Substitutions in a minibinder against ketosteroid isomerase

The target was bacterial ketosteroid isomerase.

Target sequence: MSKSLVELAKEYSGAWAAHDPDAIAAMHTDDSVFELHDVGAPATGRAAVRDLIAILLTAVPDLRFELKRAHFGAEHFVTEYVMSGTAEGKPFAIAGADVFTMRDGLVGRKDSYLDWLAYQRQVGVDPVATFKALGR

Starting binder sequence: LTEKQLHLIKAAKDLISSLKANNKRAAFYDFDDAIISMKENNIDKKDIRELERLYKLYQKGSDDARLKAIELAKKVIEIVRNS

All structures and binding outcomes here were computed, and none was checked by experiment.

The first mutant was His7Phe+Asp33Glu. Binder His7, on helix 1, grazed target Met1, Ser4 and Glu7, while Asp33, on helix 2, rested against target Val6 near the like-charged Glu7. Against the target, this form was predicted to perform better than the starting design. Phe7 packed against target Met1, and Glu33 kept the Val6 contact while adding a hydrogen bond to target Ser4. Either the nonpolar ring or the longer reach of glutamate could have helped. The mutant became the baseline.

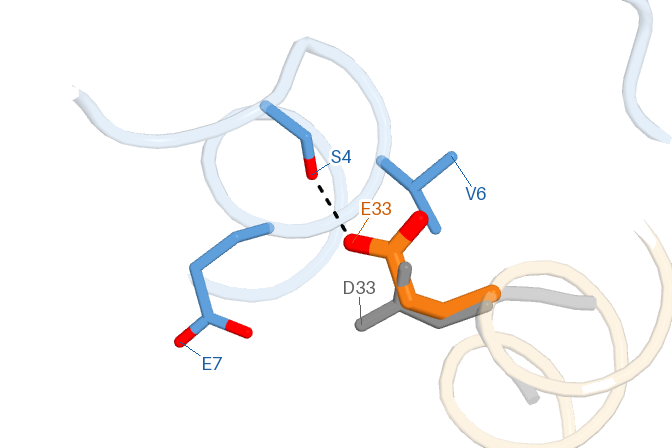
Asp33Glu is shown with the old side chain in gray, the new one in orange, and target Ser4, Val6 and Glu7 in blue. These views use one predicted model apiece and draw its polar contacts as dashes; a bond that most other predictions lack is treated as absent in the text.

Tyr29Asn+Asp30Lys changed two neighbors on helix 2. Tyr29 had lain against target Val6, Ala9, Lys10, Ser13, Leu67 and Phe72, and Asp30 had formed a salt bridge with target Lys10. With both substitutions made, predicted affinity fell steeply. No reliable binding pose emerged. Asparagine probably could not cover the ring's patch, and the new lysine would have faced another positive charge.

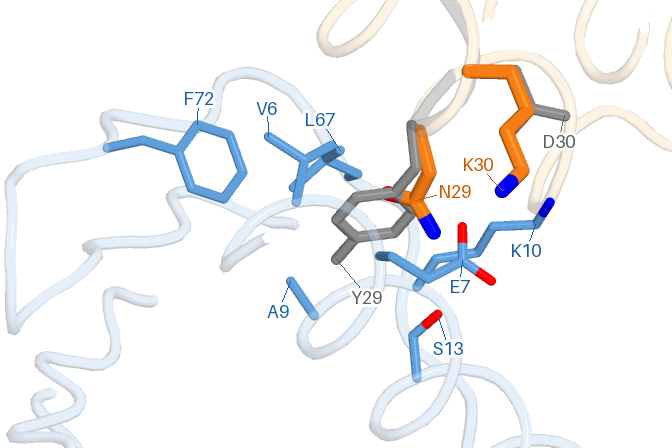
Tyr29Asn+Asp30Lys is overlaid on the baseline pose near target Val6, Lys10, Leu67 and Phe72.

Asp30Asn altered only the binder residue paired with target Lys10. When it was introduced into the baseline, modelled binding was greatly weakened. The binder could not be placed with confidence. Asparagine is close to aspartate in size but neutral, so the negative charge appeared to matter.

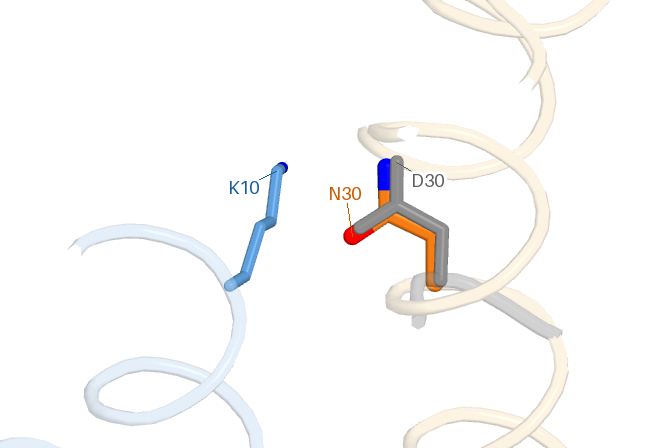
Asp30Asn is overlaid on the baseline pose beside target Lys10.

Asp30Glu+Tyr55Val lengthened that same partner of target Lys10 and replaced a helix 3 tyrosine that brushed target Leu67. Owing to this pair, the computed complex weakened severely. Its geometry was uncertain. Glutamate kept the charge, so the salt bridge may also have depended on length, although losing Tyr55 could equally have been responsible.

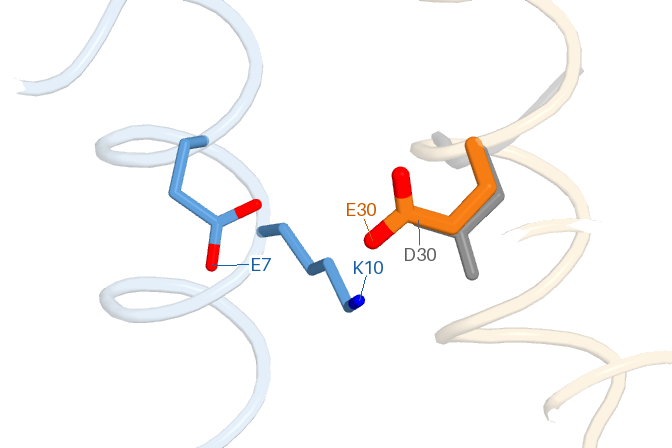
Asp30Glu is overlaid on the baseline pose with target Glu7 and Lys10.

Glu33Phe+Ile36Met lay further along helix 2, where Glu33 contacted target Ser4 and Val6, and Ile36 lightly touched target Val6 and Phe72. This form was predicted to perform far worse than the baseline. It had no dependable pose. Phenylalanine could not supply the hydrogen bond to target Ser4, a plausible cause, though the methionine's share was unknown.

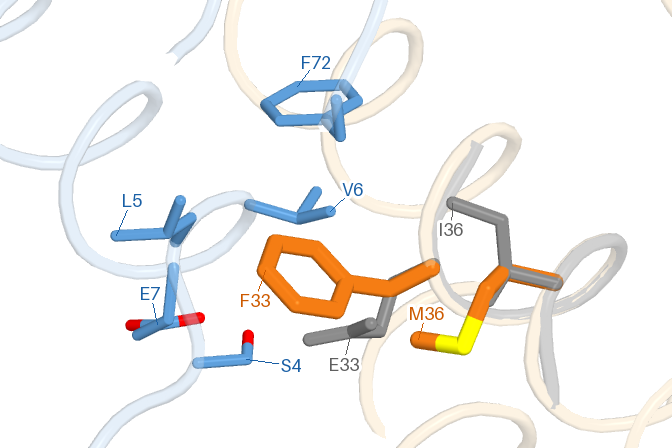
Glu33Phe+Ile36Met is overlaid on the baseline pose near target Ser4, Val6 and Phe72.

Glu33His put an imidazole in place of the binder carboxylate that hydrogen-bonded to target Ser4. With this substitution, expected affinity dropped sharply. The binder's placement was unresolved. Histidine is polar, but its ring probably could not reproduce the reach or charge of glutamate.

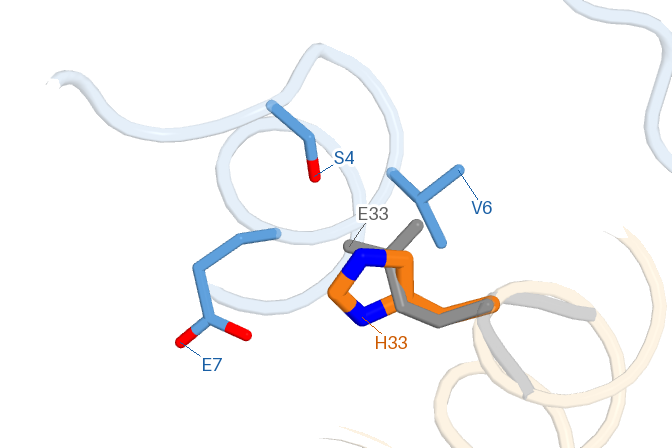
Glu33His is overlaid on the baseline pose with target Ser4, Val6 and Glu7.

Glu33Leu tested an aliphatic side chain at the same contact with target Ser4 and Val6. On its introduction, predicted binding was much weakened. No convincing complex formed. Leucine might have suited the nearby valine, so the results together suggested that this position needed a carboxylate more than nonpolar packing.

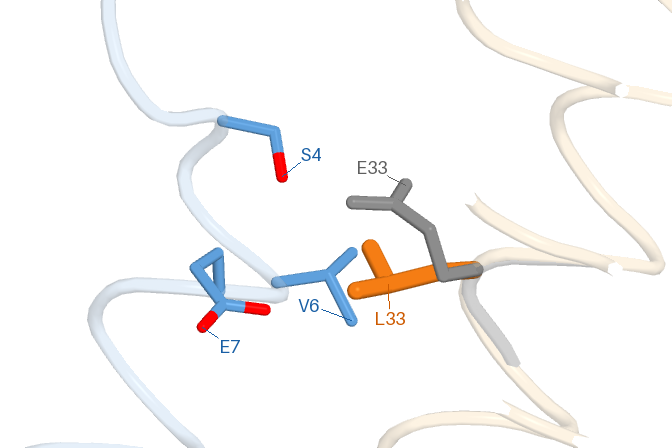
Glu33Leu is overlaid on the baseline pose with target Ser4, Val6 and Glu7.

Glu3Phe changed a helix 1 residue that had leaned against target Met1. Owing to this substitution, the modelled complex became far weaker. No trustworthy pose was found, and the small original contact did not explain so large an effect.

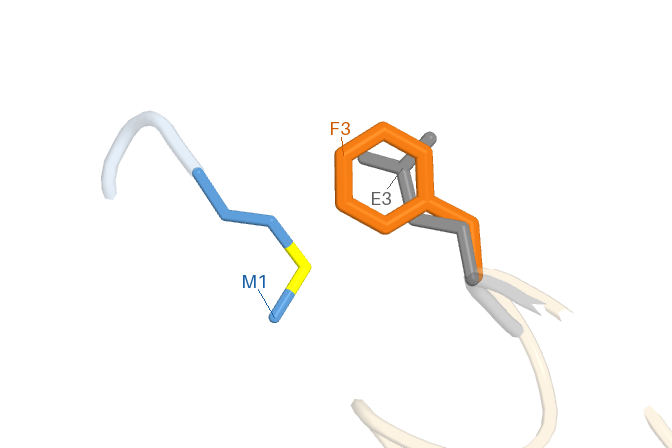
Glu3Phe is overlaid on the baseline pose beside target Met1.

Arg25Leu+Ala26Trp lay early in helix 2. Arg25 had hydrogen-bonded to target Ser13 and the backbone of target Lys10 while lying against Ser13 and Gly14, and Ala26 had only skimmed target Lys10. The mutant's predicted performance was far below the baseline's. It found no definite position on the target. Leucine's side chain could not make those hydrogen bonds, and tryptophan may have crowded the lysine, but the effects were not separated.

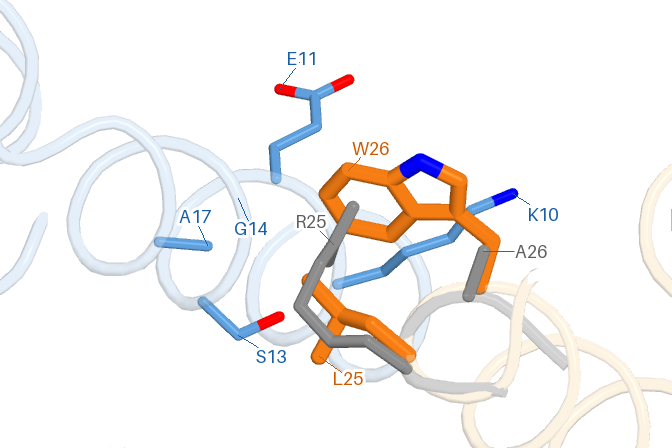
Arg25Leu+Ala26Trp is overlaid on the baseline pose near target Lys10, Ser13 and Gly14.

Lys10Phe replaced the binder's own Lys10, on helix 1. This residue had formed a salt bridge with target Glu7 in the starting design, but made only glancing contact in the baseline. With phenylalanine there, computed affinity plunged. The pose was too uncertain to interpret. A positive charge near target Glu7 may have been useful even without a close pairing, since acidic binder residues also lay nearby.

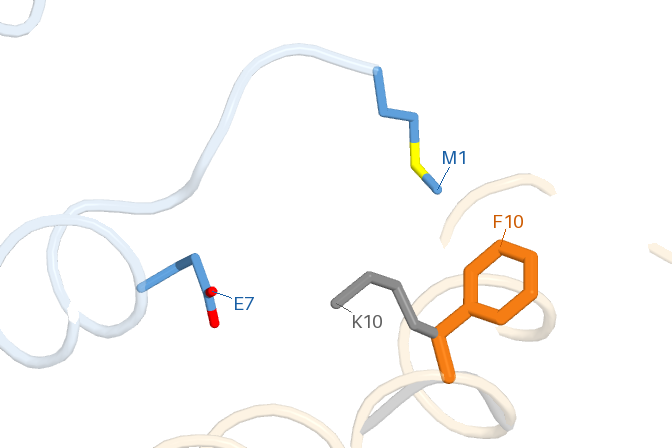
Binder Lys10Phe is overlaid on the baseline pose with target Met1 and Glu7.

Tyr29Gln+Gln59Asp exchanged the binder ring that spanned target Val6, Leu67 and Phe72, along with a helix 3 glutamine that hydrogen-bonded to the backbone of target Lys68. When the pair was introduced, modelled binding was severely weakened. No clear arrangement emerged. Glutamine likely covered the nonpolar patch poorly, and the shorter Asp59, whose charged side chain cannot donate a hydrogen bond, may have lost the backbone contact.

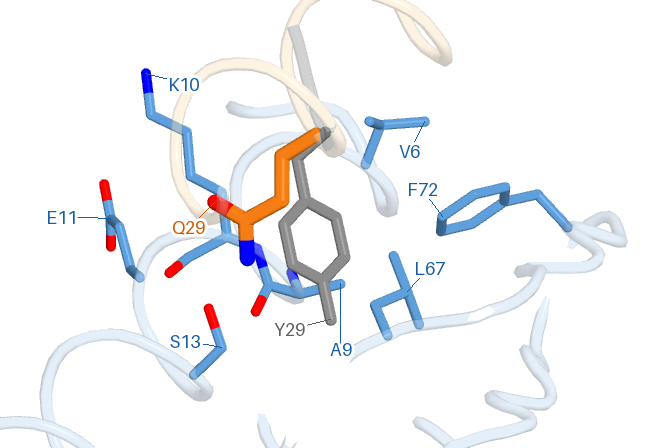
Tyr29Gln is overlaid on the baseline pose near target Val6, Lys10, Leu67 and Phe72.

Arg25Lys kept the positive charge of the binder residue that bonded to target Ser13 and the target Lys10 backbone. As a result of this substitution, the predicted complex weakened greatly. The binder had no reliable placement. Charge alone was evidently insufficient, and arginine's longer side chain and forked guanidinium were probably needed to reach both partners.

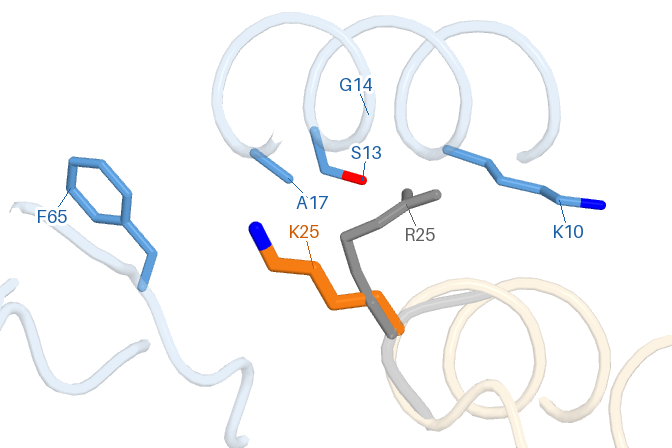
Arg25Lys is overlaid on the baseline pose near target Lys10, Ser13 and Gly14.

Phe7Tyr+Tyr29Val added a hydroxyl to the binder ring touching target Met1 and shortened the side chain lying across target Val6, Leu67 and Phe72. This form was expected to perform far worse than the baseline. Its contacts could not be assigned. Valine is nonpolar but small and poorly suited to helices, so lost coverage was again plausible. However, every Tyr29 replacement had come with a second substitution.

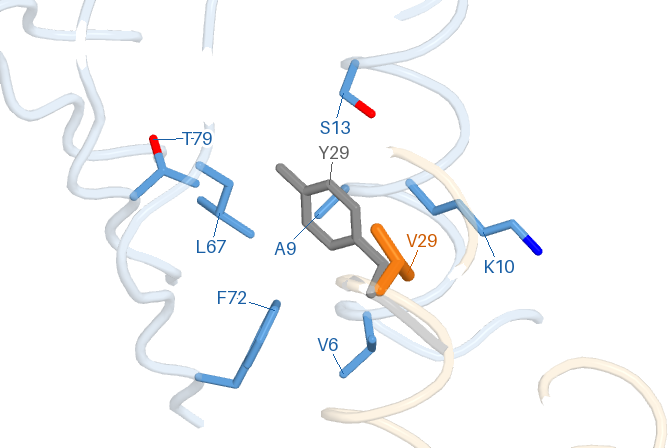
Tyr29Val is overlaid on the baseline pose near target Val6, Ala9, Leu67 and Phe72.

Ala26Asp+Asp30Tyr moved an acid one turn along helix 2, from the position salt-bridged to target Lys10 to one that only grazed it. With these substitutions, predicted affinity fell a long way. No credible pose remained. Asp26 apparently could not compensate for losing Asp30, and the bulky tyrosine may have added a cost.

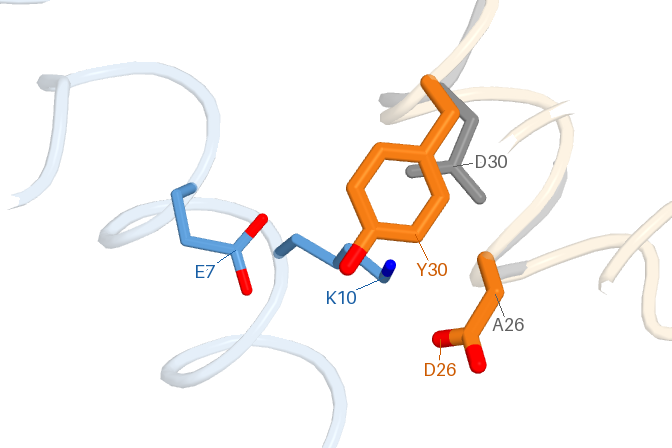
Ala26Asp+Asp30Tyr is overlaid on the baseline pose with target Glu7 and Lys10.

Ala26Glu+Leu57Ala changed the alanine at the edge of target Lys10 and a helix 3 leucine with no persistent target contact. When the pair was introduced into the baseline, predicted binding was improved. Glu26 lay against target Lys10, Asp30 gave up its own packing there, and Ala57 still made no lasting contact. A second acid beside the lysine, with Asp30 retained, probably suited its charge, although an indirect effect of Leu57Ala could not be excluded. Both substitutions joined the baseline.

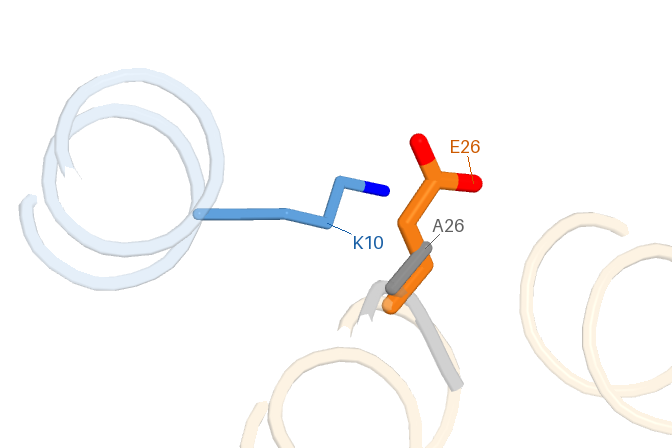
Ala26Glu is shown beside target Lys10.

Asp32Tyr replaced a helix 2 acid that rested on target Phe72. Owing to this substitution, the modelled complex strengthened. Tyr32 packed against target Ala70 and Phe72 and hydrogen-bonded to the Ala70 backbone, while binder Phe28 regained contact with that alanine. An aromatic ring likely suited this nonpolar surface better than a carboxylate, with the hydroxyl satisfying an exposed backbone group. The substitution was kept.

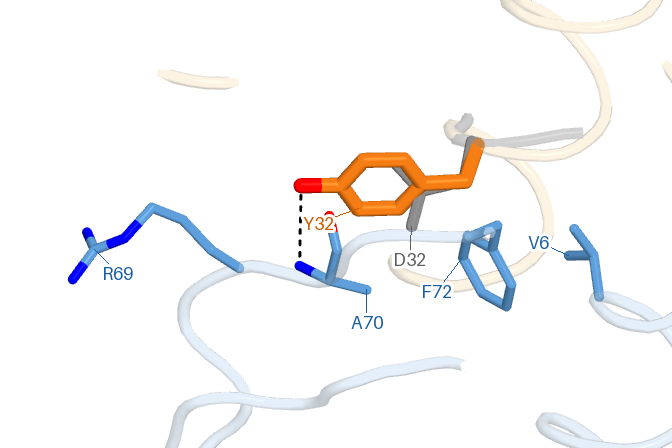
Asp32Tyr is shown with target Val6, Arg69, Ala70 and Phe72.

The best design overall carried His7Phe+Ala26Glu+Asp32Tyr+Asp33Glu+Leu57Ala. It was predicted to bind far better than the starting design, with a confidently modelled interface.

Final binder sequence: LTEKQLFLIKAAKDLISSLKANNKREAFYDFYEAIISMKENNIDKKDIRELERLYKAYQKGSDDARLKAIELAKKVIEIVRNS

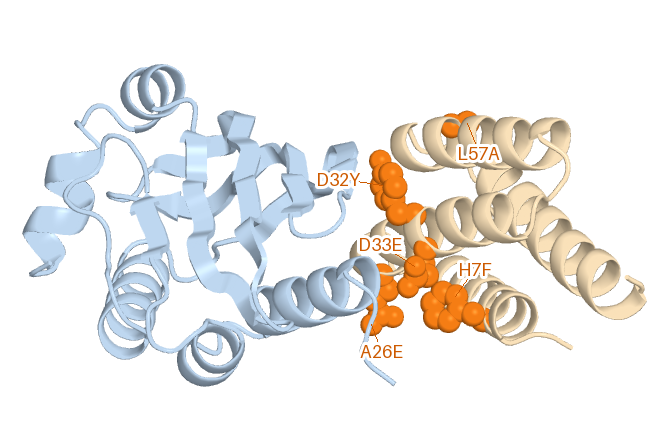
The final complex is shown with the target in pale blue, the binder in pale orange, and the substituted side chains as orange spheres.

The predictions favored an interface carried by binder helix 2, with aromatic side chains over the target's nonpolar surface. Phe28 lay along target Leu67 to Ala70, Tyr29 covered the patch around target Val6, Leu67 and Phe72, and Tyr32 and Ile36 met target Phe72. Around them, the favored polar residues were arginine at 25 for target Ser13 and the Lys10 backbone, glutamate at 26 and aspartate at 30 for the target Lys10 side chain, and glutamate at 33 for target Ser4. From the other helices, binder Lys10 paired with target Glu7, and Gln59 bonded to the target Lys68 backbone.

The predictions disfavored neutralizing binder Asp30, shortening Arg25 to lysine, placing histidine or leucine at 33, and placing phenylalanine at 3 or 10. Paired substitutions also argued against shrinking Tyr29. An added ring improved predicted binding where it met nonpolar surface and gained a hydrogen bond, whereas even conservative changes were costly at Arg25 and Asp30, which already had well-matched polar partners.